Shaping a nanobody against a DUF4926 domain

The target is a DUF4926 domain-containing protein from an Actinomycetota bacterium: MLTMDYRMVDVLNADQLEENDLIGIAESIVKIISITPTKEGFVLIHEDEYGEKDVLEIFDDEQFELFILE

The starting binder is a nanobody, numbered sequentially along its chain: QVQLQESGGGLVQAGGSLRLTCALSERIPNLIFMGWFRQPPGKEREFVASLVLSLDVTHYTDSVKGRFTISRDNAENTLYLQMNSLKTEDTAVYYCAALESLPPSIRRSLLYWGQGTQVTVSS

In silico complex, binder last:
């Protein structure tokens, strides 16, 4: 049985996020597919571990845990 | 009360084309995103295509890239999904979605959904 081990390595401000980052959103870890600036923040398109994409608005002053997959 | 209404669905043979339309009943202030999701029979709703309005950036789920095109007409408050080279796997109820960014002091957004339009692709 294969298991996926995520390790939290940093906490990033919203403006530091980049495509392909693995970040914590709520109780999940998602991959950033697209990040597009808006007036007050960004719109993220993100992908879960099953490959399903979704949309989320985030704000300039928010922070997110950054993960790597070991 | 804002409502989204999808149209353009129907029955089509594999390899065919359909164009879905999503009309907003009124303008949404601070609209930041419009997109299409679909719910295949017996499955959960999944992302299809998106348009982020600040810079008109588009994204597509991998299975539709090169076949589907999202676009909008600002003058008529209308979002489109052009679907070409349709496959039986594209059979689903298609939903339009819109995301409003509420005033900065509230720090929340609202996601609006349409009622859905059925697309059925036969072999």
């Amino acid at each position: 049985m294969l298991t996926m081990d995520y390790r939290m390595v940093d906490v990033l401000n919203a403006d530091q996020l980049e495509e392909n980052d693995l970040i914590g959103i709520a109780e999940s870890i998602v991959k950033i597919i697209s990040i597009t600036p808006t007036k007050e923040g960004f719109v993220l398109i993100h992908e879960d571990e099953y490959g399903e994409k979704d949309v989320l608005e985030i704000f300039d002053d928010e922070q997110f845990e950054l993960f790597i997959l070991e | 009360q804002v409502q989204l209404q999808e149209s353009g669905g129907g029955l089509v043979q594999a390899g065919g084309s359909l164009r879905l339309t999503c009309a907003l009943s009124e303008r949404i202030p601070n609209l930041i995103f419009m997109g299409w999701f679909r719910q295949p029979p017996g499955k959960e709703r999944e992302f299809v295509a998106s348009l982020v309005l600040s810079l008109d950036v588009t994204h597509y789920t991998d299975s539709v890239k090169g076949r589907f095109t999202i676009s909008r007409d600002n003058a008529e408050n209308t979002l489109y999904l052009q679907m070409n080279s349709l496959k039986t796997e594209d059979t689903a109820v298609y939903y339009c979605a819109a995301l409003e960014s509420l005033p900065p002091s509230i720090r929340r957004s609202l996601l609006y959904w349409g009622q859905g339009t059925q697309v059925t692709v036969s072999s």

The site lies mostly on target strands, where hydrophobic V43, I45, V55, L56 and F59 mix with polar T36 and acidic E52, D54, E57 and E62. T38 and K39 sit in a loop. Every structure and outcome here is computed, not measured. Each round makes a substitution in the parent sequence, the best design so far.

Is V52W, in the binder's CDR2, predicted to enhance affinity, leave it alone or harm it? It is strongly detrimental. Valine rests against target T36 and V43, while tryptophan yields no reliable binding pose, probably because its double ring cannot fit there.

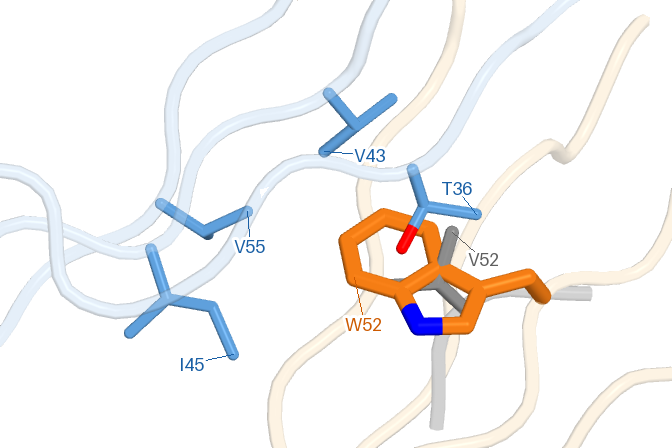
V52W near target T36, V43, I45 and V55, with the old side chain gray, the new one orange and target residues blue. Throughout, dashed lines are the polar contacts of just the one model drawn; only those that persist from model to model count as bonds in the text.

Is the CDR1 variant F33V predicted to be a poorer binder than the parent sequence? Yes, poorer. Phenylalanine lies against target I45 and V55. Valine keeps V55 and picks up V43 but loses I45, suggesting that it covers this hydrophobic patch less well.

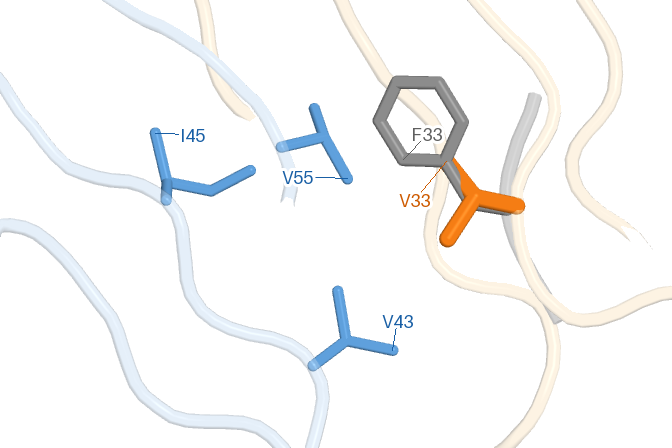
F33V with target V43, I45 and V55.

Would F33A be expected to bind better or worse? Worse. Alanine's methyl group makes no lasting contact with the target. Binder H59 now meets target I45, but apparently cannot replace the ring.

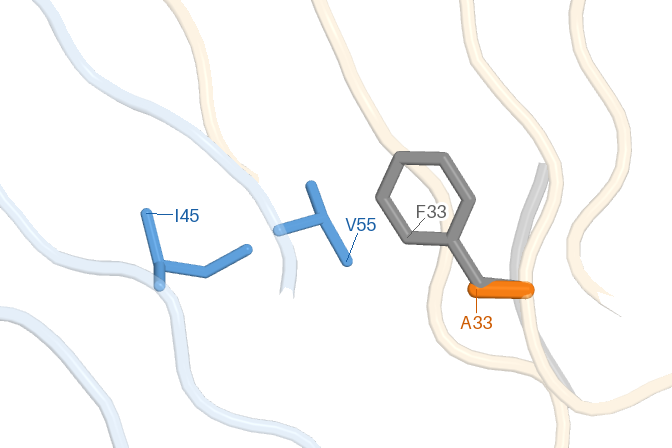
F33A with target I45 and V55.

How should we classify the predicted effect of L99M, in CDR3? Neutral. Leucine only grazes target V55 and E57, whereas flexible methionine settles against both and L56. Binder F33 loses target I45, however, so gains and losses may cancel.

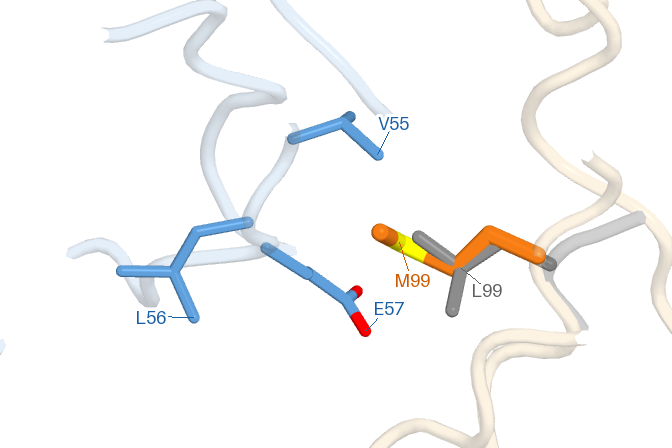
L99M with target V55, L56 and E57.

Does F33R make a poorer binder in the model? Yes, much poorer. No dependable pose emerges, plausibly because a charged side chain is costly to bury against target I45 and V55.

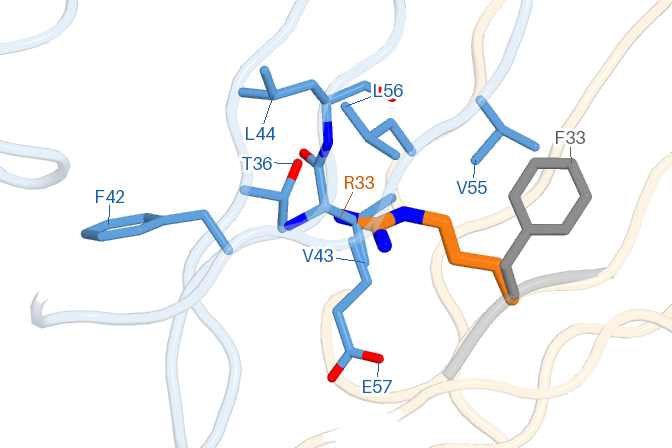
F33R laid onto the parent's pose, near target V43, V55 and E57.

Should H59F, in CDR2, bind better or worse by prediction? Neither; about the same. Phenylalanine still touches target S34 but cannot make histidine's hydrogen bond to it. That bond seems dispensable, though new contacts from binder F37 to target K53 and D54 may compensate.

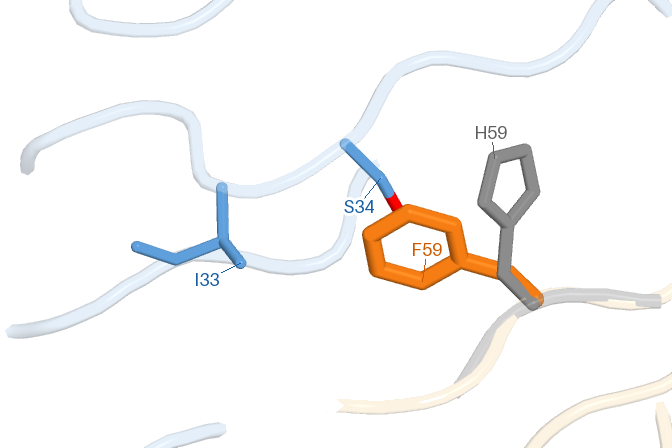
H59F with target I33 and S34, the old binder laid onto the new pose.

Is the computed effect of L102S, in CDR3, enhancing, neutral or detrimental? Enhancing. Leucine has no stable target contact, and serine merely brushes E57 and F59. The pose shifts, bringing binder F33 against target V43 and binder F37 against target K53 and V55, while the close approach of like charges, binder E46 and target E52, disappears. The benefit may come from this reseating. L102S joins the parent sequence.

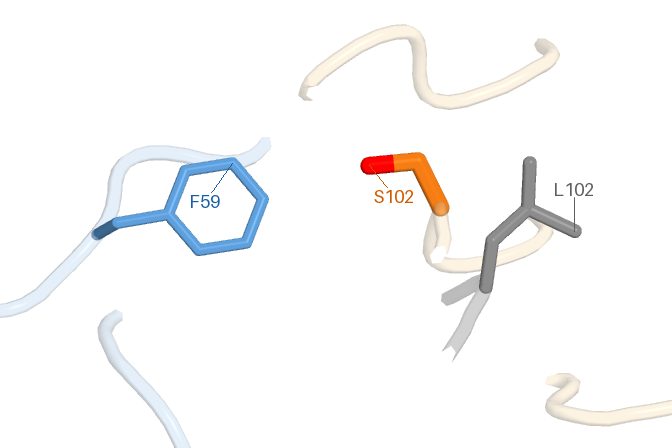
L102S with target F59.

Is the CDR2 variant S54V a poorer predicted binder than this new parent? No, an equivalent one. Serine's hydrogen bond to the backbone of target P37 goes, and valine finds no steady partner, so that bond appears to contribute little.

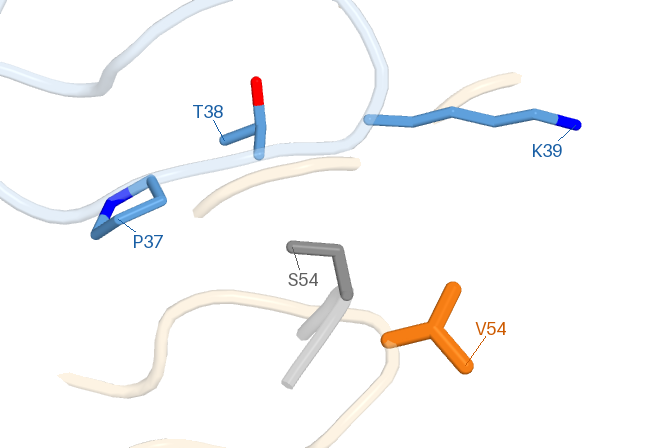
S54V with target P37, T38 and K39.

Would F33W bind better or worse in the model? Far worse. Tryptophan touches target V43, I45 and V55 just as phenylalanine does, but binder R45 loses its salt bridge to target D54, and binder I32 leaves target V43. The larger ring may unsettle the surrounding interface.

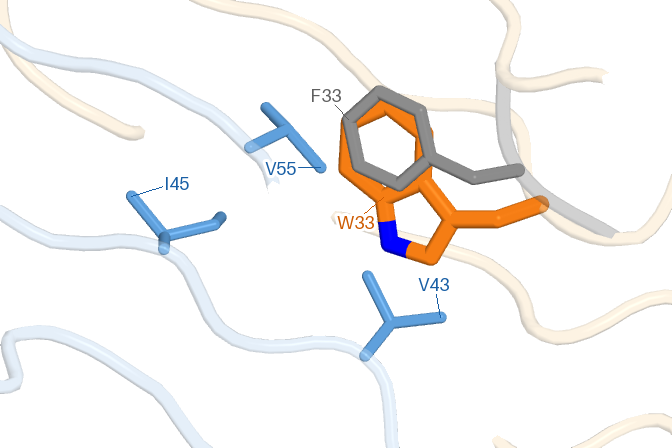
F33W with target V43, I45 and V55.

Where does S109G, in CDR3, fall for predicted affinity? It is strongly detrimental. Serine donates a hydrogen bond to target E57, and glycine makes no lasting contact. Binder S102 and R108 gain interactions, yet the missing hydroxyl, or a looser loop, seems to outweigh them.

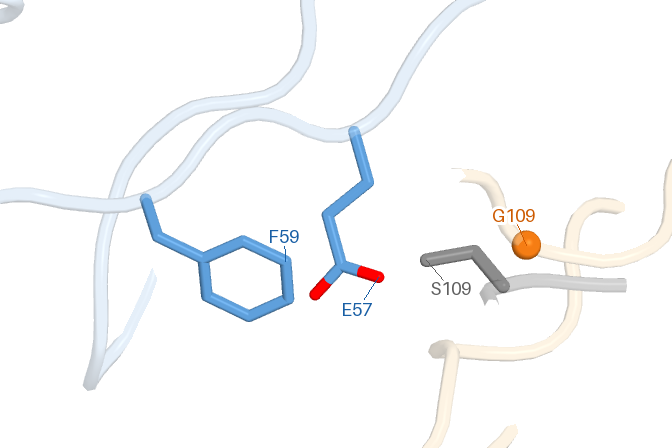
S109G with target E57 and F59.

Is S101N, also in CDR3, expected to be a poorer binder? Yes, much poorer. Serine hydrogen-bonds to target E57, but the longer asparagine bonds to E40 instead, and binder I32 and F33 lose hydrophobic contacts. Which acid the residue engages appears to matter.

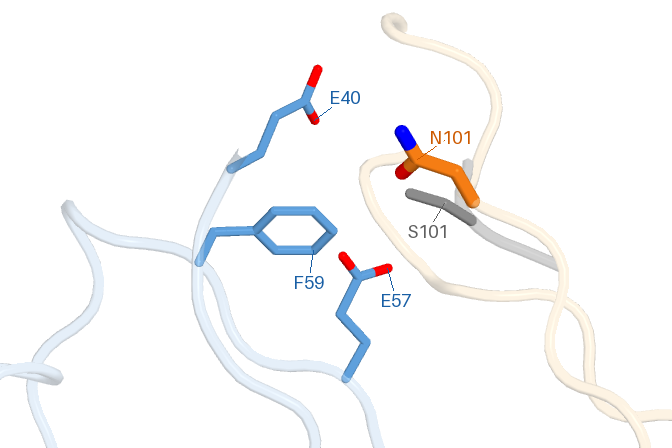
S101N with target E40, E57 and F59.

Would the CDR3 variant L111P be predicted to bind better or worse? Far better. Both leucine and proline lie against target V55, so that contact does not explain the gain. Elsewhere, binder S102 gains a backbone hydrogen bond to target E57, and binder I32 trades target V43 and E57 for T38. Proline restricts the backbone and may hold CDR3 in a favorable shape. L111P is carried forward alongside L102S.

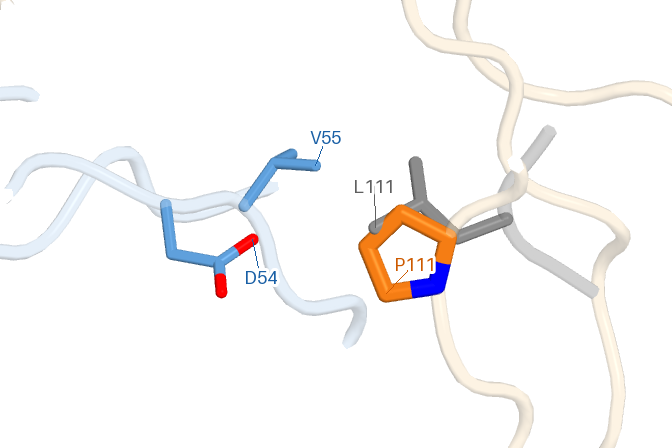
L111P with target D54 and V55.

How does F33M affect computed affinity? It is detrimental. Methionine keeps target V43 and V55 but, like valine, misses I45. A flexible chain seems to fill this patch less well than the flat phenyl ring.

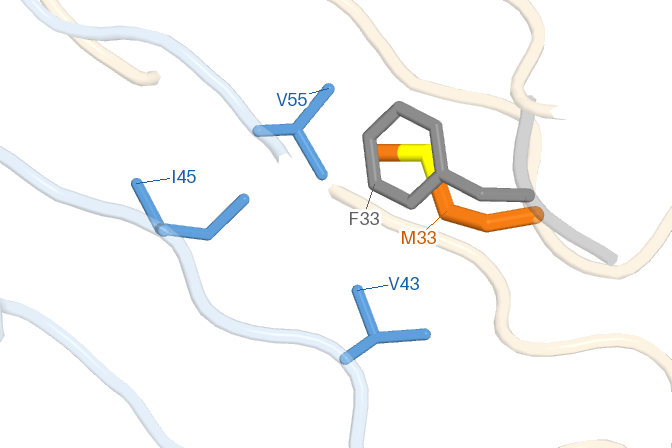
F33M with target V43, I45 and V55.

Is I32L, in CDR1, a poorer binder by prediction? Yes, poorer. Isoleucine touches target T38, and leucine adds V43 and E57, while binder L55 loses target K39. These contacts offer no clear explanation, and touching more residues need not help.

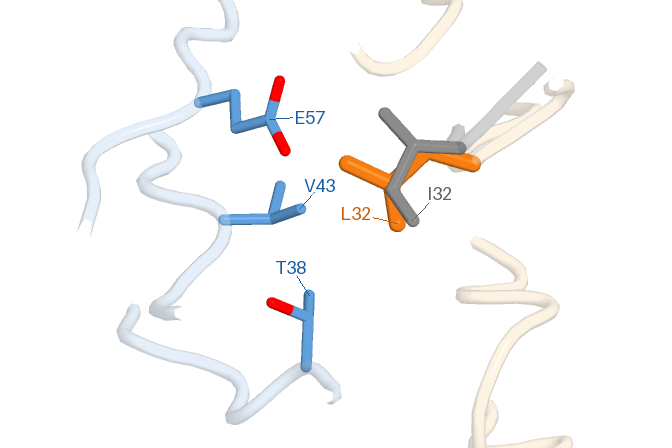
I32L with target T38, V43 and E57.

On the present parent, would F33R be expected to bind better or worse? Far worse. Again the model finds no trustworthy pose, consistent with target V43, I45 and V55 being poor company for a charge.

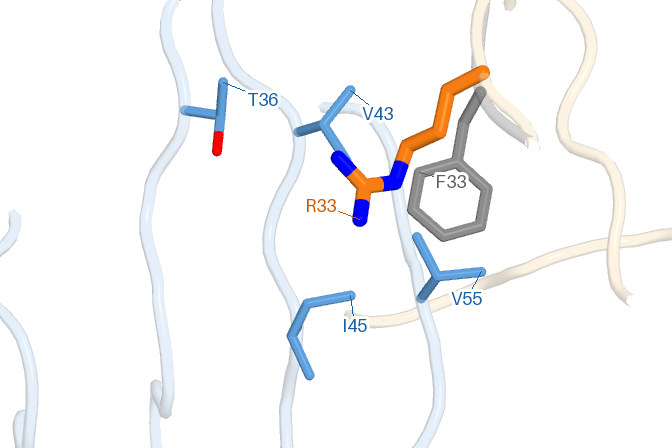
F33R laid onto the parent's pose, near target T36, V43, I45 and V55.

Is R108V, in CDR3, enhancing, neutral or detrimental in the model? Strongly detrimental. Arginine lies along target L56, hydrogen-bonds to the backbone of E57 and forms a salt bridge with E62. Short, uncharged valine does none of this, and binder P103 and P104 also lose target F59. Both length and charge probably count here.

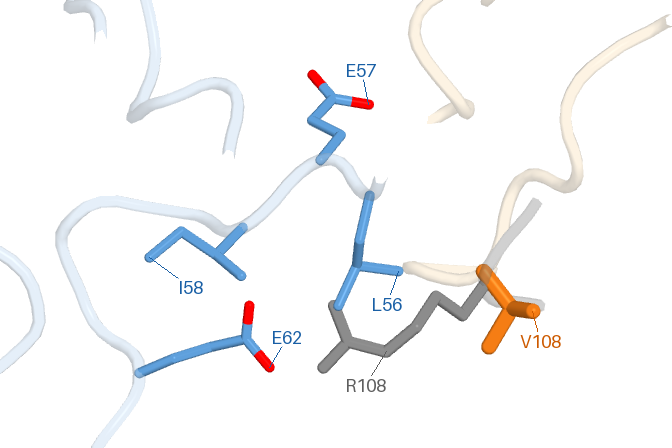
R108V with target L56, E57, I58 and E62.

Is S101G predicted to be a poorer binder? Yes, much poorer. Without the hydroxyl, the hydrogen bond to target E57 dwindles to a glancing touch, and a new salt bridge from binder R107 to target D61 does not rescue the design. Asparagine loses the same bond, which points to its importance.

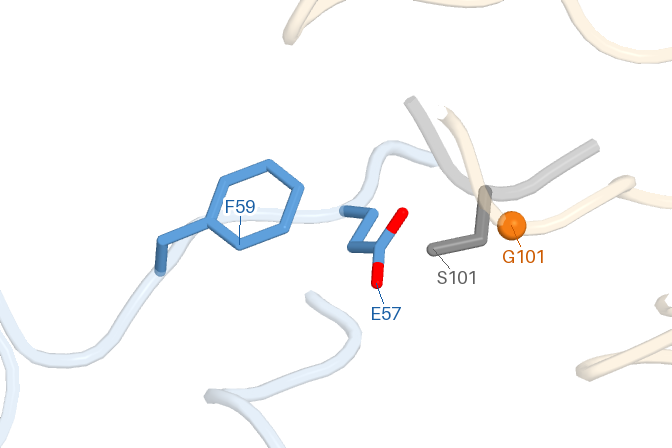
S101G with target E57 and F59.

The best design overall carries L102S and L111P, has a confidently modelled interface and is predicted to bind far better than the start: QVQLQESGGGLVQAGGSLRLTCALSERIPNLIFMGWFRQPPGKEREFVASLVLSLDVTHYTDSVKGRFTISRDNAENTLYLQMNSLKTEDTAVYYCAALESSPPSIRRSLPYWGQGTQVTVSS

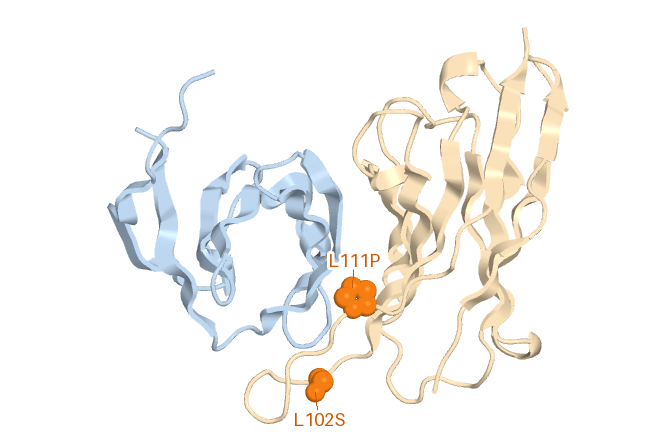
The final complex, with the target pale blue, the binder pale orange and the side chains that differ from the start as orange spheres.

So what does this target want? The predictions favor phenylalanine at binder position 33, spanning target V43, I45 and V55, with compact valine at 52 and isoleucine at 32 nearby. Along the acidic stretch, they favor serines at binder 101 and 109, each seen hydrogen-bonding to target E57, although S109 is not among the final contacts. They also favor arginine at 108, reaching target L56, E57 and E62. Serine at 102 and proline at 111 seem to help through seating and loop shape, while positions 54, 59 and 99 tolerate the substitutions tried.

The predictions argue against charge, extra bulk or a smaller side chain at binder 33, against tryptophan at 52, and against stripping away the polar side chains that meet target E57 and E62.